User: The target is a bacterial addiction module antidote protein of the HigA family: MSVIQPTHPGEILREEFLKPMGITPYRLAKDIGVPANRITAIIKEQRRISAETALLLSRYFGVSDSLWSNLQAHYNLEVAKDALGEKLKTIPTCQHQPPISHLTD

The starting binder is a nanobody: EVQLVESGGGVVQPGGSLRLSCAASGFTISTAFMSWVRQAPGKGPEWVSWIFLRRGYTFYADSVKGRFTISRDNSKNTLYLQMNSLRPEDTALYYCARDLNFSFFGPPDYSSQGTLVTVSS

Here is the predicted structure of the unmutated complex.
């Protein structure tokens, strides 16, 4: 059975944006006003994309404001699912009626 | 003009297989976030699988992992869903979608009309 590893948003930034567009991590960091080591840590998949950085990236690349945050949230969830494994199935569902909340993209 | 046209639905017995197709026009699927979504009678939509961007990153809902395979043919601008080991609970209207935000909860910006898949003996 094959297991598909979760895709870190740094891989997507590196392989789908920076490399094809010929933009270095240092040029990106300069243009969006962040320390260069933040960008290099993200593309090495060693650092998550914060909400602030996500907005800057979205503005710079002309994509939806929520794209990078959604990619990061999906990665975090998949990693957590993999780490929890069978333990997640042991959690009982609450019998109380929780408040309904709106989900946003 | 963006259009998504799906085909391949039908009636199969449990344990059977079907392959869905989704032909896209008006944009290039290899640079987009593409997904298959299903909606069972009386239920909300469930995102089944994604394939996106140039490298074709894929994700699957836990309910279909190991049984369904998403793929695409970039030369035909066409998305596919291979469904194996089908179960009665897979019965639903299946449609393909493009999503700008890579969202689990919001509506896609474009979707096909849908094709019914019925799994029953």
């Amino acid at each position: 059975m094959s297991v598909i590893q979760p895709t870190h948003p740094g891989e997507i930034l590196r392989e789908e944006f920076l490399k094809p567009m010929g933009i270095t991590p240092y040029r990106l960091a300069k243009d969006i006003g962040v320390p260069a080591n933040r960008i290099t840590a993200i593309i090495k998949e060693q650092r998550r994309i914060s909400a602030e950085t996500a907005l800057l990236l979205s503005r710079y690349f002309g994509v939806s404001d929520s794209l990078w945050s959604n990619l990061q949230a999906h990665y975090n969830l998949e990693v957590a699912k993999d780490a929890l494994g069978e333990k997640l199935k042991t959690i009982p569902t609450c019998q109380h009626q929780p408040p309904i909340s709106h989900l946003t993209d | 003009e963006v259009q998504l046209v799906e085909s391949g639905g039908g009636v199969v017995q449990p344990g059977g297989s079907l392959r869905l197709s989704c032909a896209a026009s008006g944009f290039t699927i290899s640079t987009a976030f593409m997904s298959w979504v299903r909606q069972a009678p009386g239920k909300g939509p469930e995102w089944v699988s994604w394939i996106f961007l140039r490298r074709g990153y894929t994700f699957y809902a836990d309910s279909v992992k190991g049984r369904f395979t998403i793929s695409r043919d970039n030369s035909k601008n066409t998305l596919y869903l291979q469904m194996n080991s089908l179960r009665p609970e897979d019965t639903a209207l299946y449609y393909c979608a493009r999503d700008l935000n890579f969202s689990f909860f919001g509506p896609p910006d474009y979707s096909s009309q849908g094709t019914l898949v019925t799994v029953s003996s």

Where do they meet?

Model: At a mostly helical site. The target offers an acidic edge of Glu11, Glu15 and Glu16 beside a hydrophobic patch that includes Ile12, Phe17, Val63, Leu67 and Leu71. Binder Arg54 and Arg55 form salt bridges along that edge, while its Phe52, Tyr57, Phe59 and Phe102 supply much of the packing. Numbering is sequential along each chain, not by an antibody scheme. All structures and binding effects here are computed predictions, not experimental findings.

User: Is binding preserved, improved or reduced following the binder swap Arg55→Tyr?

Model: Reduced, in the prediction. Arg55 lies against target Glu15, forms a salt bridge with it and makes a backbone hydrogen bond to Glu16. The variant has no reliable pose, plausibly because neutral tyrosine cannot replace the charge pair. The starting design remains the template, the running best on which swaps are made.

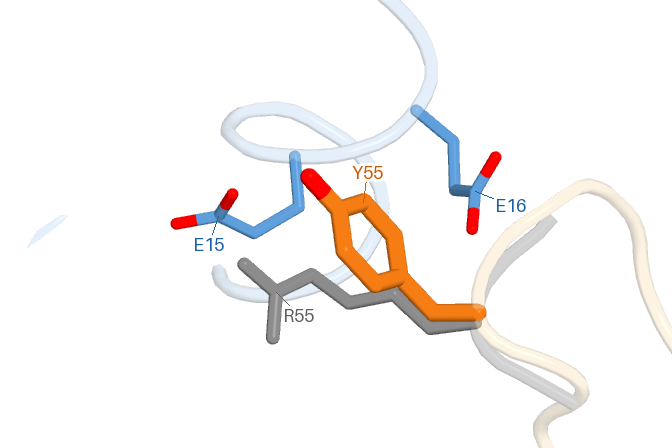
Arg55→Tyr, with the old side chain gray, the new one orange, and target Glu15 and Glu16 blue. Here and below, any dashes link polar atoms that lie close in one sampled model; the description keeps to bonds found in a majority of the models.

User: Verdict on Arg54→Phe, Thr58→Ile, Phe59→Asn and Pro107→Lys?

Model: Predicted to be detrimental. In the template, Arg54 bonds to target Glu15 and Glu16, and Phe59 rests on target Thr7 and His74; the other two make no steady contact. The variant cannot be placed confidently. Lost charge or lost ring packing could be responsible.

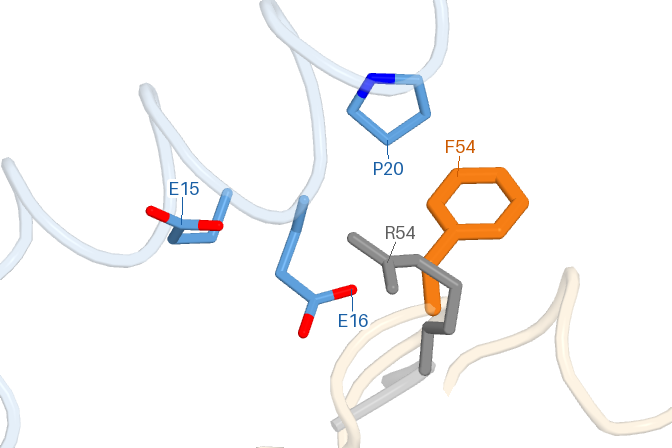
Arg54→Phe beside target Glu15, Glu16 and Pro20.

User: Is the Phe102→Leu variant predicted to bind less well than the template?

Model: No, comparable binding is predicted. Leucine keeps the packing on target Leu71, loses His74 and adds a backbone hydrogen bond to Asn70, while binder Asn101 settles against target Ser64. The gains seem to offset the loss, and the template stays.

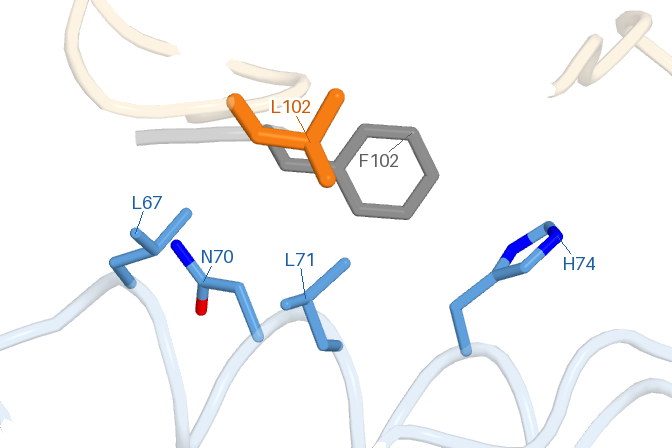
Phe102→Leu among target Leu67, Asn70, Leu71 and His74.

User: Is Phe105→Met a help, a hindrance or neither for binding?

Model: Neither, really, as modelled. Phenylalanine only grazes the target's own Asp105, whereas flexible methionine reaches target His74. Binder Asn101 and Phe104 gain backbone hydrogen bonds to target Ser64 and Asn70, respectively. The extra contacts bring no clear benefit, and the swap is not kept.

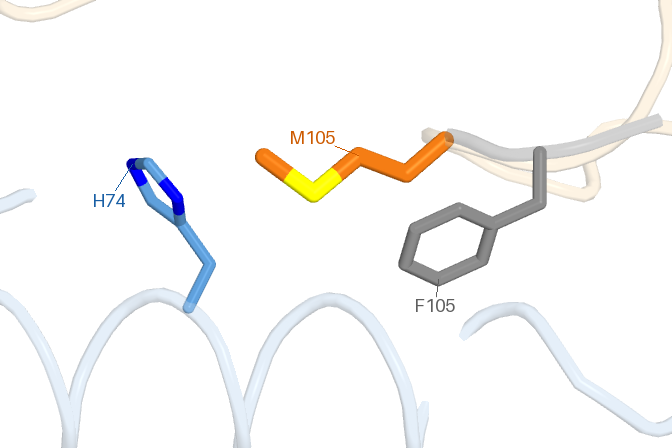
Phe105→Met near target His74, with the old binder laid onto the new pose.

User: Is binding preserved, improved or reduced following Ile29→Val, Leu53→Ala, Arg54→Gly and Pro107→Val?

Model: Reduced, by prediction, with no dependable pose. The variant removes the side chains of Leu53, which leans on target Glu16, and Arg54, which pairs with its charge. Binder positions 29 and 107 have no steady contact but could influence loop shape, so the cause stays open.

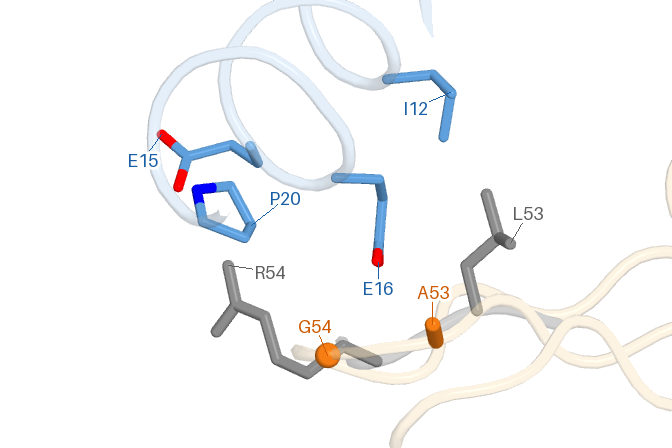
Arg54→Gly and Leu53→Ala near target Ile12, Glu15, Glu16 and Pro20.

User: Verdict on Leu53→Ala, Arg54→Gly, Arg55→Lys and Phe105→Tyr?

Model: Beneficial for predicted binding, and this becomes the template. Ala53 and Gly54 only brush target Glu16, but Lys55 keeps arginine's contacts with target Glu15 and Glu16. Tyr105 now rests on target Asn70.

The pose also shifts. Binder Phe52 gains packing on target Glu16, Tyr57 hydrogen-bonds to target Glu11 and meets Glu15, and Phe102 moves onto target Phe17, Val63 and Leu67. Smaller residues at 53 and 54 may permit this reseating, but the previous variant has them too, so they are no guarantee of a gain.

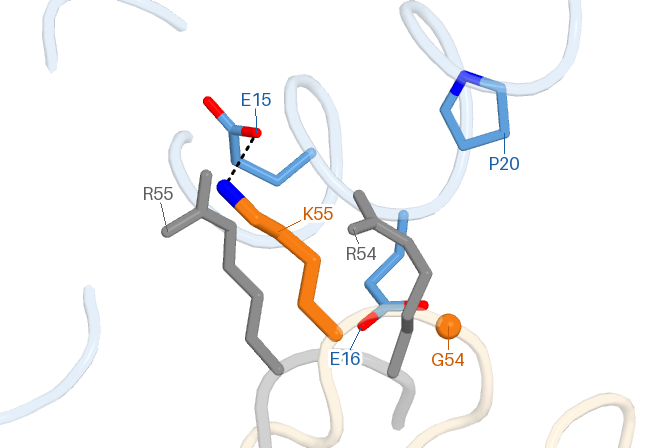
Arg55→Lys and Arg54→Gly beside target Glu15, Glu16 and Pro20.

User: Is weaker binding expected with Thr31→Asp, Phe52→Met and Lys55→Arg?

Model: Yes, much weaker binding is predicted, and no trustworthy pose emerges. Binder Thr31 has no steady contact, and arginine at 55 already pairs with target Glu15 in the starting design. That casts suspicion on losing the Phe52 ring from target Ile12, Glu16 and Leu71, though the swaps are not separated.

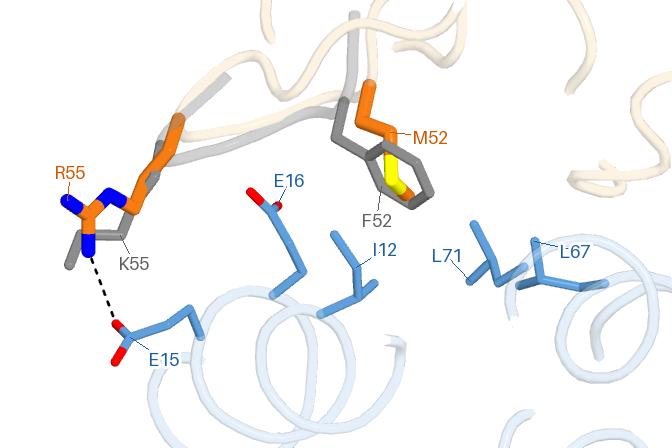
Lys55→Arg and Phe52→Met with target Ile12, Glu15, Glu16, Leu67 and Leu71.

User: Your verdict on Gly54→Leu, Phe59→Met, Phe102→Ile and Ser103→Ala: a help, a hindrance or neither?

Model: A large predicted hindrance. Binder Phe59 covers target Thr7, Ile12, Leu71 and His74, and Phe102 sits on the hydrophobic patch, while Gly54 and Ser103 hardly touch the target. The variant's placement is uncertain. Its replacements are all hydrophobic, but may lack the shape that two flat rings provide.

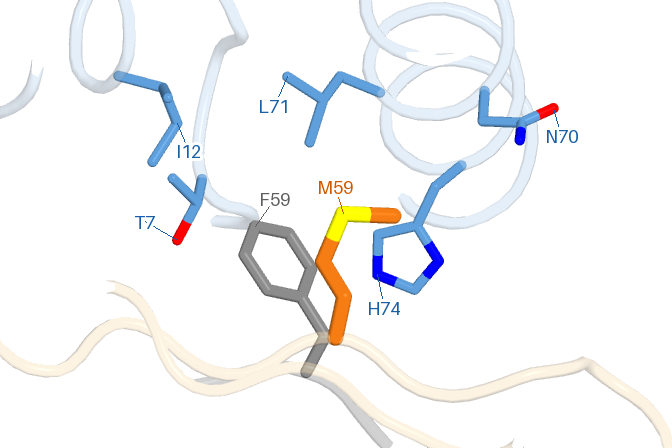
Phe59→Met among target Thr7, Ile12, Asn70, Leu71 and His74.

User: Is binding preserved, improved or reduced following Phe52→Ile, Gly56→Lys and Tyr105→Arg?

Model: Sharply reduced in the model, leaving no reliable pose. The variant gives up the Phe52 ring on target Ile12, Glu16 and Leu71, and the Tyr105 ring on target Asn70. Gly56 skims target Glu16, so lysine there might offer a charge pair, but it could equally crowd the loop.

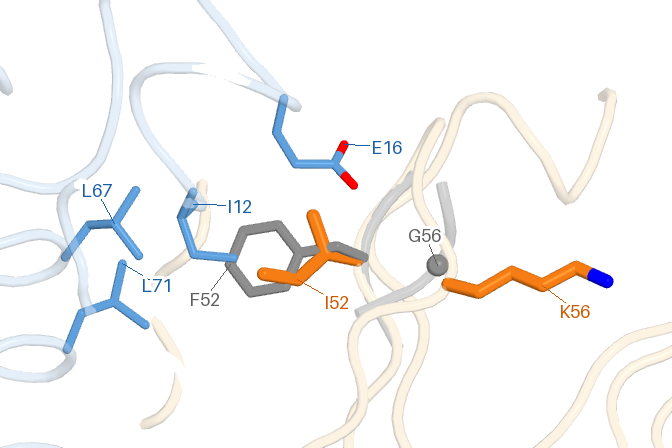
Phe52→Ile and Gly56→Lys, laid onto the template's pose, with target Ile12, Glu16, Leu67 and Leu71.

User: Verdict on Gly54→Lys, Lys55→Gly, Phe59→Val and Ser103→Tyr?

Model: Strongly detrimental, as computed. Lys55's salt bridge to target Glu15 is removed, and valine is probably too short to span target Thr7, Ile12, Leu71 and His74 as Phe59 does. Two lightly touching binder positions, 54 and 103, also become bulky. Without a credible pose, these remain possible causes only.

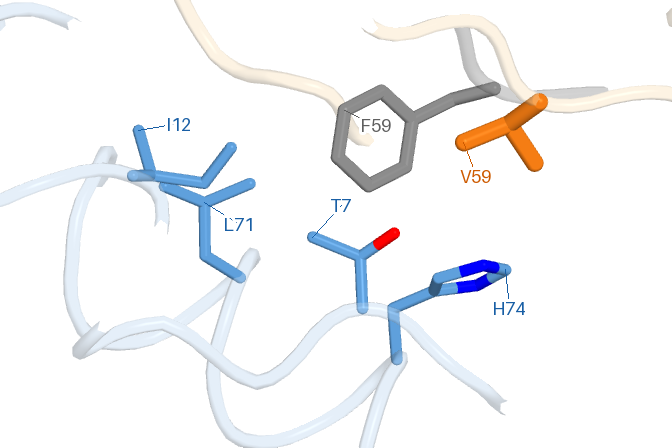
Phe59→Val facing target Thr7, Ile12, Leu71 and His74.

User: Would the variant with Ile29→Val, Ala53→Lys and Phe104→Met be expected to bind less well?

Model: No; better binding is expected, and it becomes the template. Lys53 hydrogen-bonds to the backbone of target Glu16, a residue alanine scarcely reaches. Met104 packs against target Leu67 and Leu71 instead of Asn70 and Leu71, perhaps a better match for a flexible, nonpolar chain. Binder position 29 still has no steady contact, and Lys55 loses its packing on target Glu15. No single swap can take the credit.

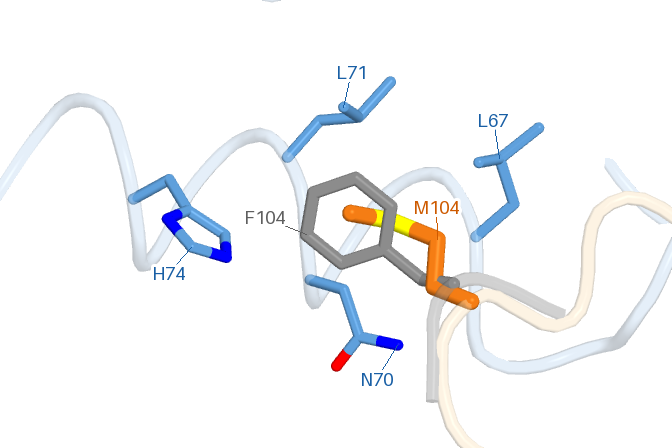
Phe104→Met among target Leu67, Asn70, Leu71 and His74.

User: Are Phe59→Tyr, Phe102→Ile and Tyr105→Phe a help, a hindrance or neither?

Model: A major hindrance to modelled binding, with no settled pose. In this template, Tyr105 lies on target Asn70 and hydrogen-bonds to His74, a bond phenylalanine may lose. A hydroxyl on binder Phe59 might crowd target Thr7, Ile12 or Leu71, and Ile102 might cover target Phe17, Val63 and Leu67 less well than a ring.

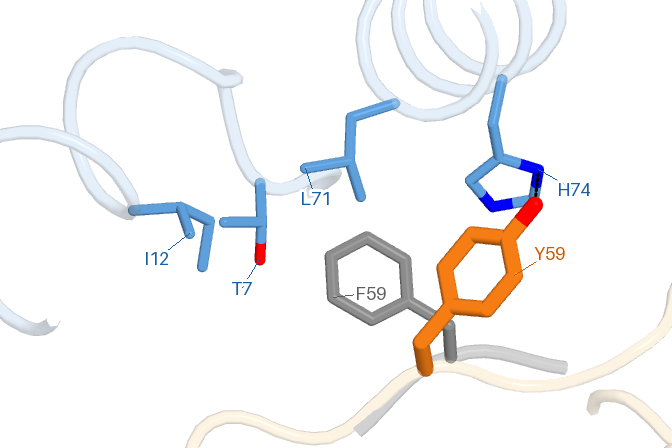
Phe59→Tyr beside target Thr7, Ile12, Leu71 and His74.

User: Is binding preserved, improved or reduced following Phe102→Tyr?

Model: Improved, according to the prediction, and the swap joins the template. Tyrosine sits against target Phe17, Val63 and Leu67, just as phenylalanine does. The gain belongs to this one swap, which keeps the ring and adds a hydroxyl, but the unchanged contacts do not explain it.

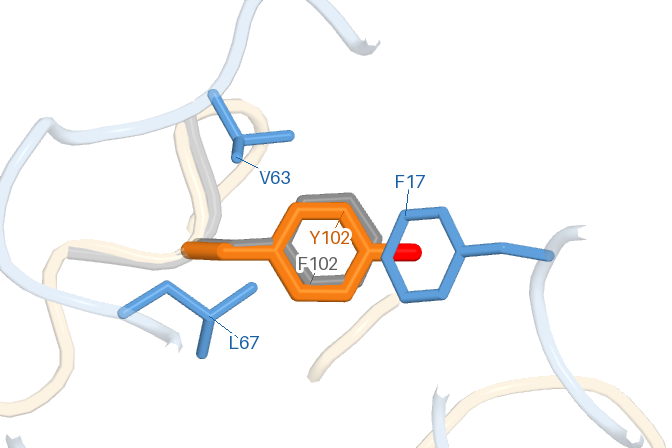
Phe102→Tyr against target Phe17, Val63 and Leu67.

User: Verdict on Phe52→His?

Model: Highly detrimental to predicted binding. Phe52 bridges target Ile12, Glu16 and Leu71, and with histidine the binder cannot be placed reliably. This isolated swap suggests that a ring alone is insufficient: smaller, more polar histidine probably suits the target's isoleucine and leucine poorly.

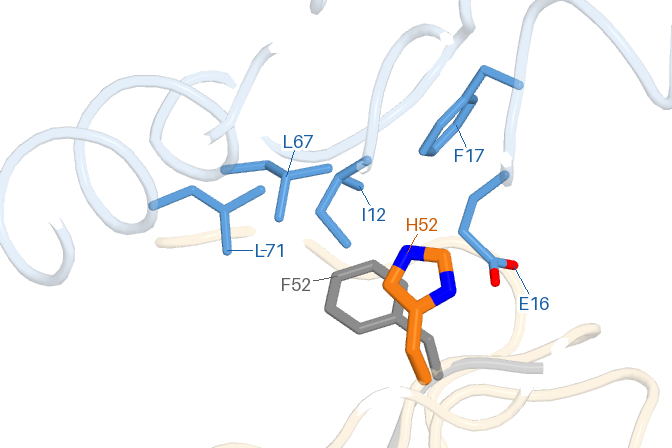
Phe52→His, laid onto the template's pose, with target Ile12, Glu16, Phe17, Leu67 and Leu71.

User: Is weaker binding predicted with Phe52→Leu, Phe59→Leu and Asn101→Phe?

Model: Yes, far weaker binding is expected, and the pose is unresolved. Both template rings press on target Ile12 and Leu71, and leucines may leave that surface poorly covered. Binder Asn101 bonds to target Ser64 backbone to backbone, which phenylalanine could do in principle, although its bulk might interfere.

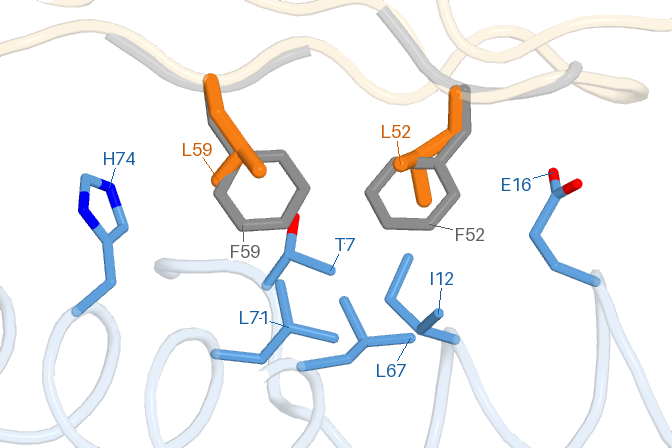
Phe59→Leu and Phe52→Leu, laid onto the template's pose, with target Thr7, Ile12, Glu16, Leu67, Leu71 and His74.

User: Your verdict on Ser103→Thr: a help, a hindrance or neither?

Model: Neither, really, in the model. Serine lightly touches target Ser64, Ser66 and Asn70, while threonine packs against Ser64. The extra methyl group seems to fit without adding much, so the template keeps serine.

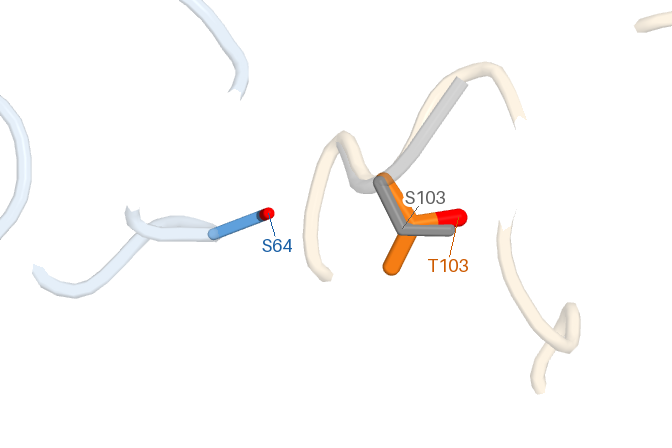
Ser103→Thr next to target Ser64.

User: Is binding preserved, improved or reduced following Phe52→Val, Tyr57→Thr, Phe59→Tyr and Asn101→Leu?

Model: Greatly reduced in the prediction, with no convincing pose. Binder Tyr57 spreads across target Thr7, Glu11, Ile12, Glu15 and Glu16 and hydrogen-bonds to Glu11, a reach threonine is unlikely to match. The swaps also alter both phenylalanines over target Ile12 and Leu71 and the residue bonded to target Ser64, so several losses may combine.

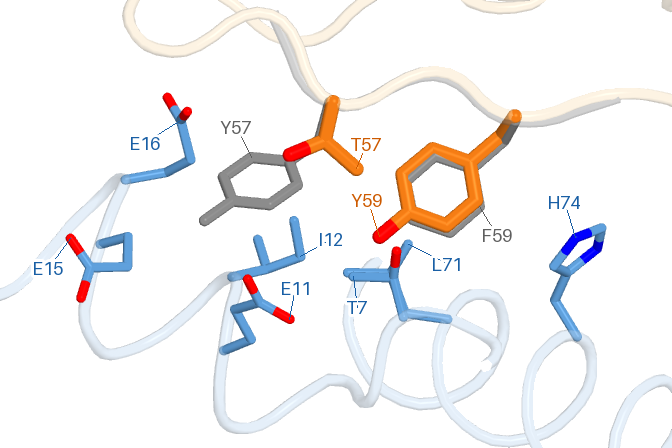
Phe59→Tyr and Tyr57→Thr with target Thr7, Glu11, Ile12, Glu15, Glu16, Leu71 and His74.

User: Verdict on Lys53→Gly, Lys55→Arg, Tyr57→Asn and Phe59→Thr?

Model: Severely detrimental in the prediction, and the new contacts are uncertain. Lys53 only grazes target Glu16 in this template, and arginine retains the charge that Lys55 offers target Glu15. The likelier cause is trading two broad rings over target Thr7 and Ile12 for small polar side chains.

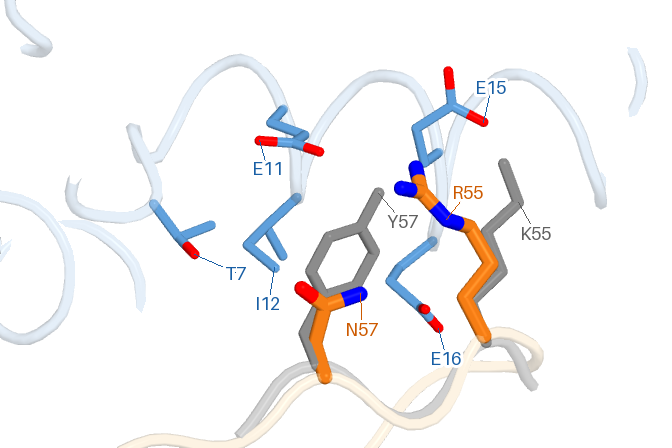
Tyr57→Asn and Lys55→Arg near target Thr7, Glu11, Ile12, Glu15 and Glu16.

User: Would the Ser103→Gly variant be expected to bind less well than the template?

Model: Yes, much weaker binding is predicted. Glycine still brushes target Ser64 and Ser66 but loses serine's faint touch on Asn70, and binder Lys65 stops packing against target Glu78. Such small changes do not explain so large a drop. Glycine may loosen the loop carrying binder Tyr102 and Met104.

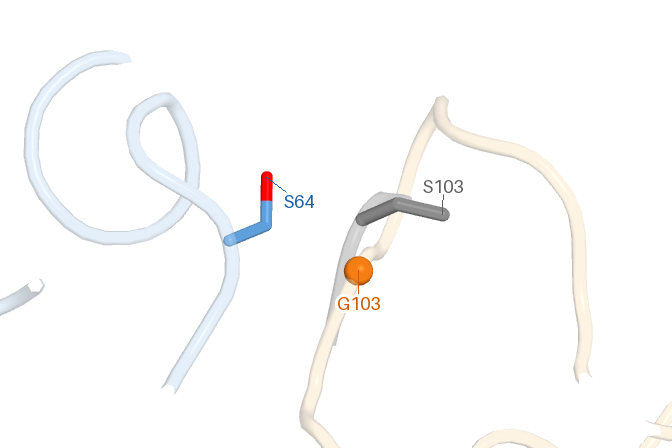
Ser103→Gly beside target Ser64.

User: Which design comes out best overall?

Model: The template carrying Ile29→Val, Leu53→Lys, Arg54→Gly, Arg55→Lys, Phe102→Tyr, Phe104→Met and Phe105→Tyr. Its interface is modelled with confidence, and it is predicted to bind far better than the start. Its sequence is: EVQLVESGGGVVQPGGSLRLSCAASGFTVSTAFMSWVRQAPGKGPEWVSWIFKGKGYTFYADSVKGRFTISRDNSKNTLYLQMNSLRPEDTALYYCARDLNYSMYGPPDYSSQGTLVTVSS

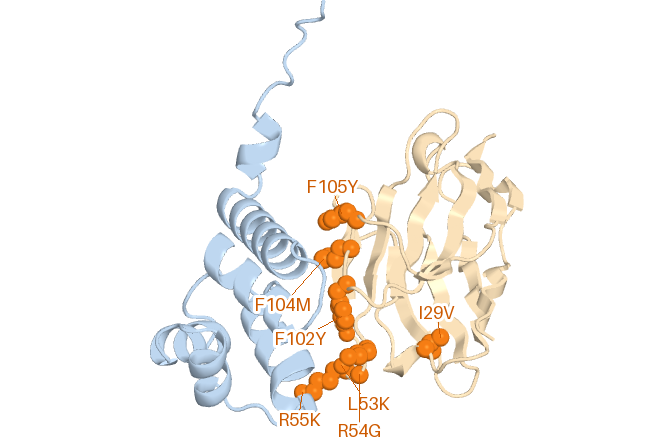
The whole final complex, with the target pale blue, the binder pale orange and side chains that differ from the start as orange spheres.

User: What does this target want from a binder?

Model: The predictions favor an aromatic core: binder Phe52 and Phe59 over target Ile12 and Leu71, with Tyr57 packing along the acidic edge and bonding to target Glu11. They also favor a positive side chain at binder position 55, facing target Glu15.

On the other loop, they favor Tyr102 against target Phe17, Val63 and Leu67, and serine or threonine at binder position 103. Met104 on target Leu67 and Leu71, Tyr105 on target Asn70, and binder Lys53 and Gly54 all belong to favorable combinations, though their separate worth is unknown. Binder Asn101 adds a backbone bond to target Ser64, while binder Asp62 and Lys65 form salt bridges with target Lys81 and Glu78, respectively, although Asp62 also sits near the like charge of Glu78.

The clearest things to avoid, each predicted to hurt alone, are histidine at binder position 52, tyrosine at 55 and glycine at 103. Every variant replacing Phe52, Tyr57 or Phe59 also fares worse, though the latter two change only alongside other swaps. The predictions therefore favor keeping those rings and varying the residues around them.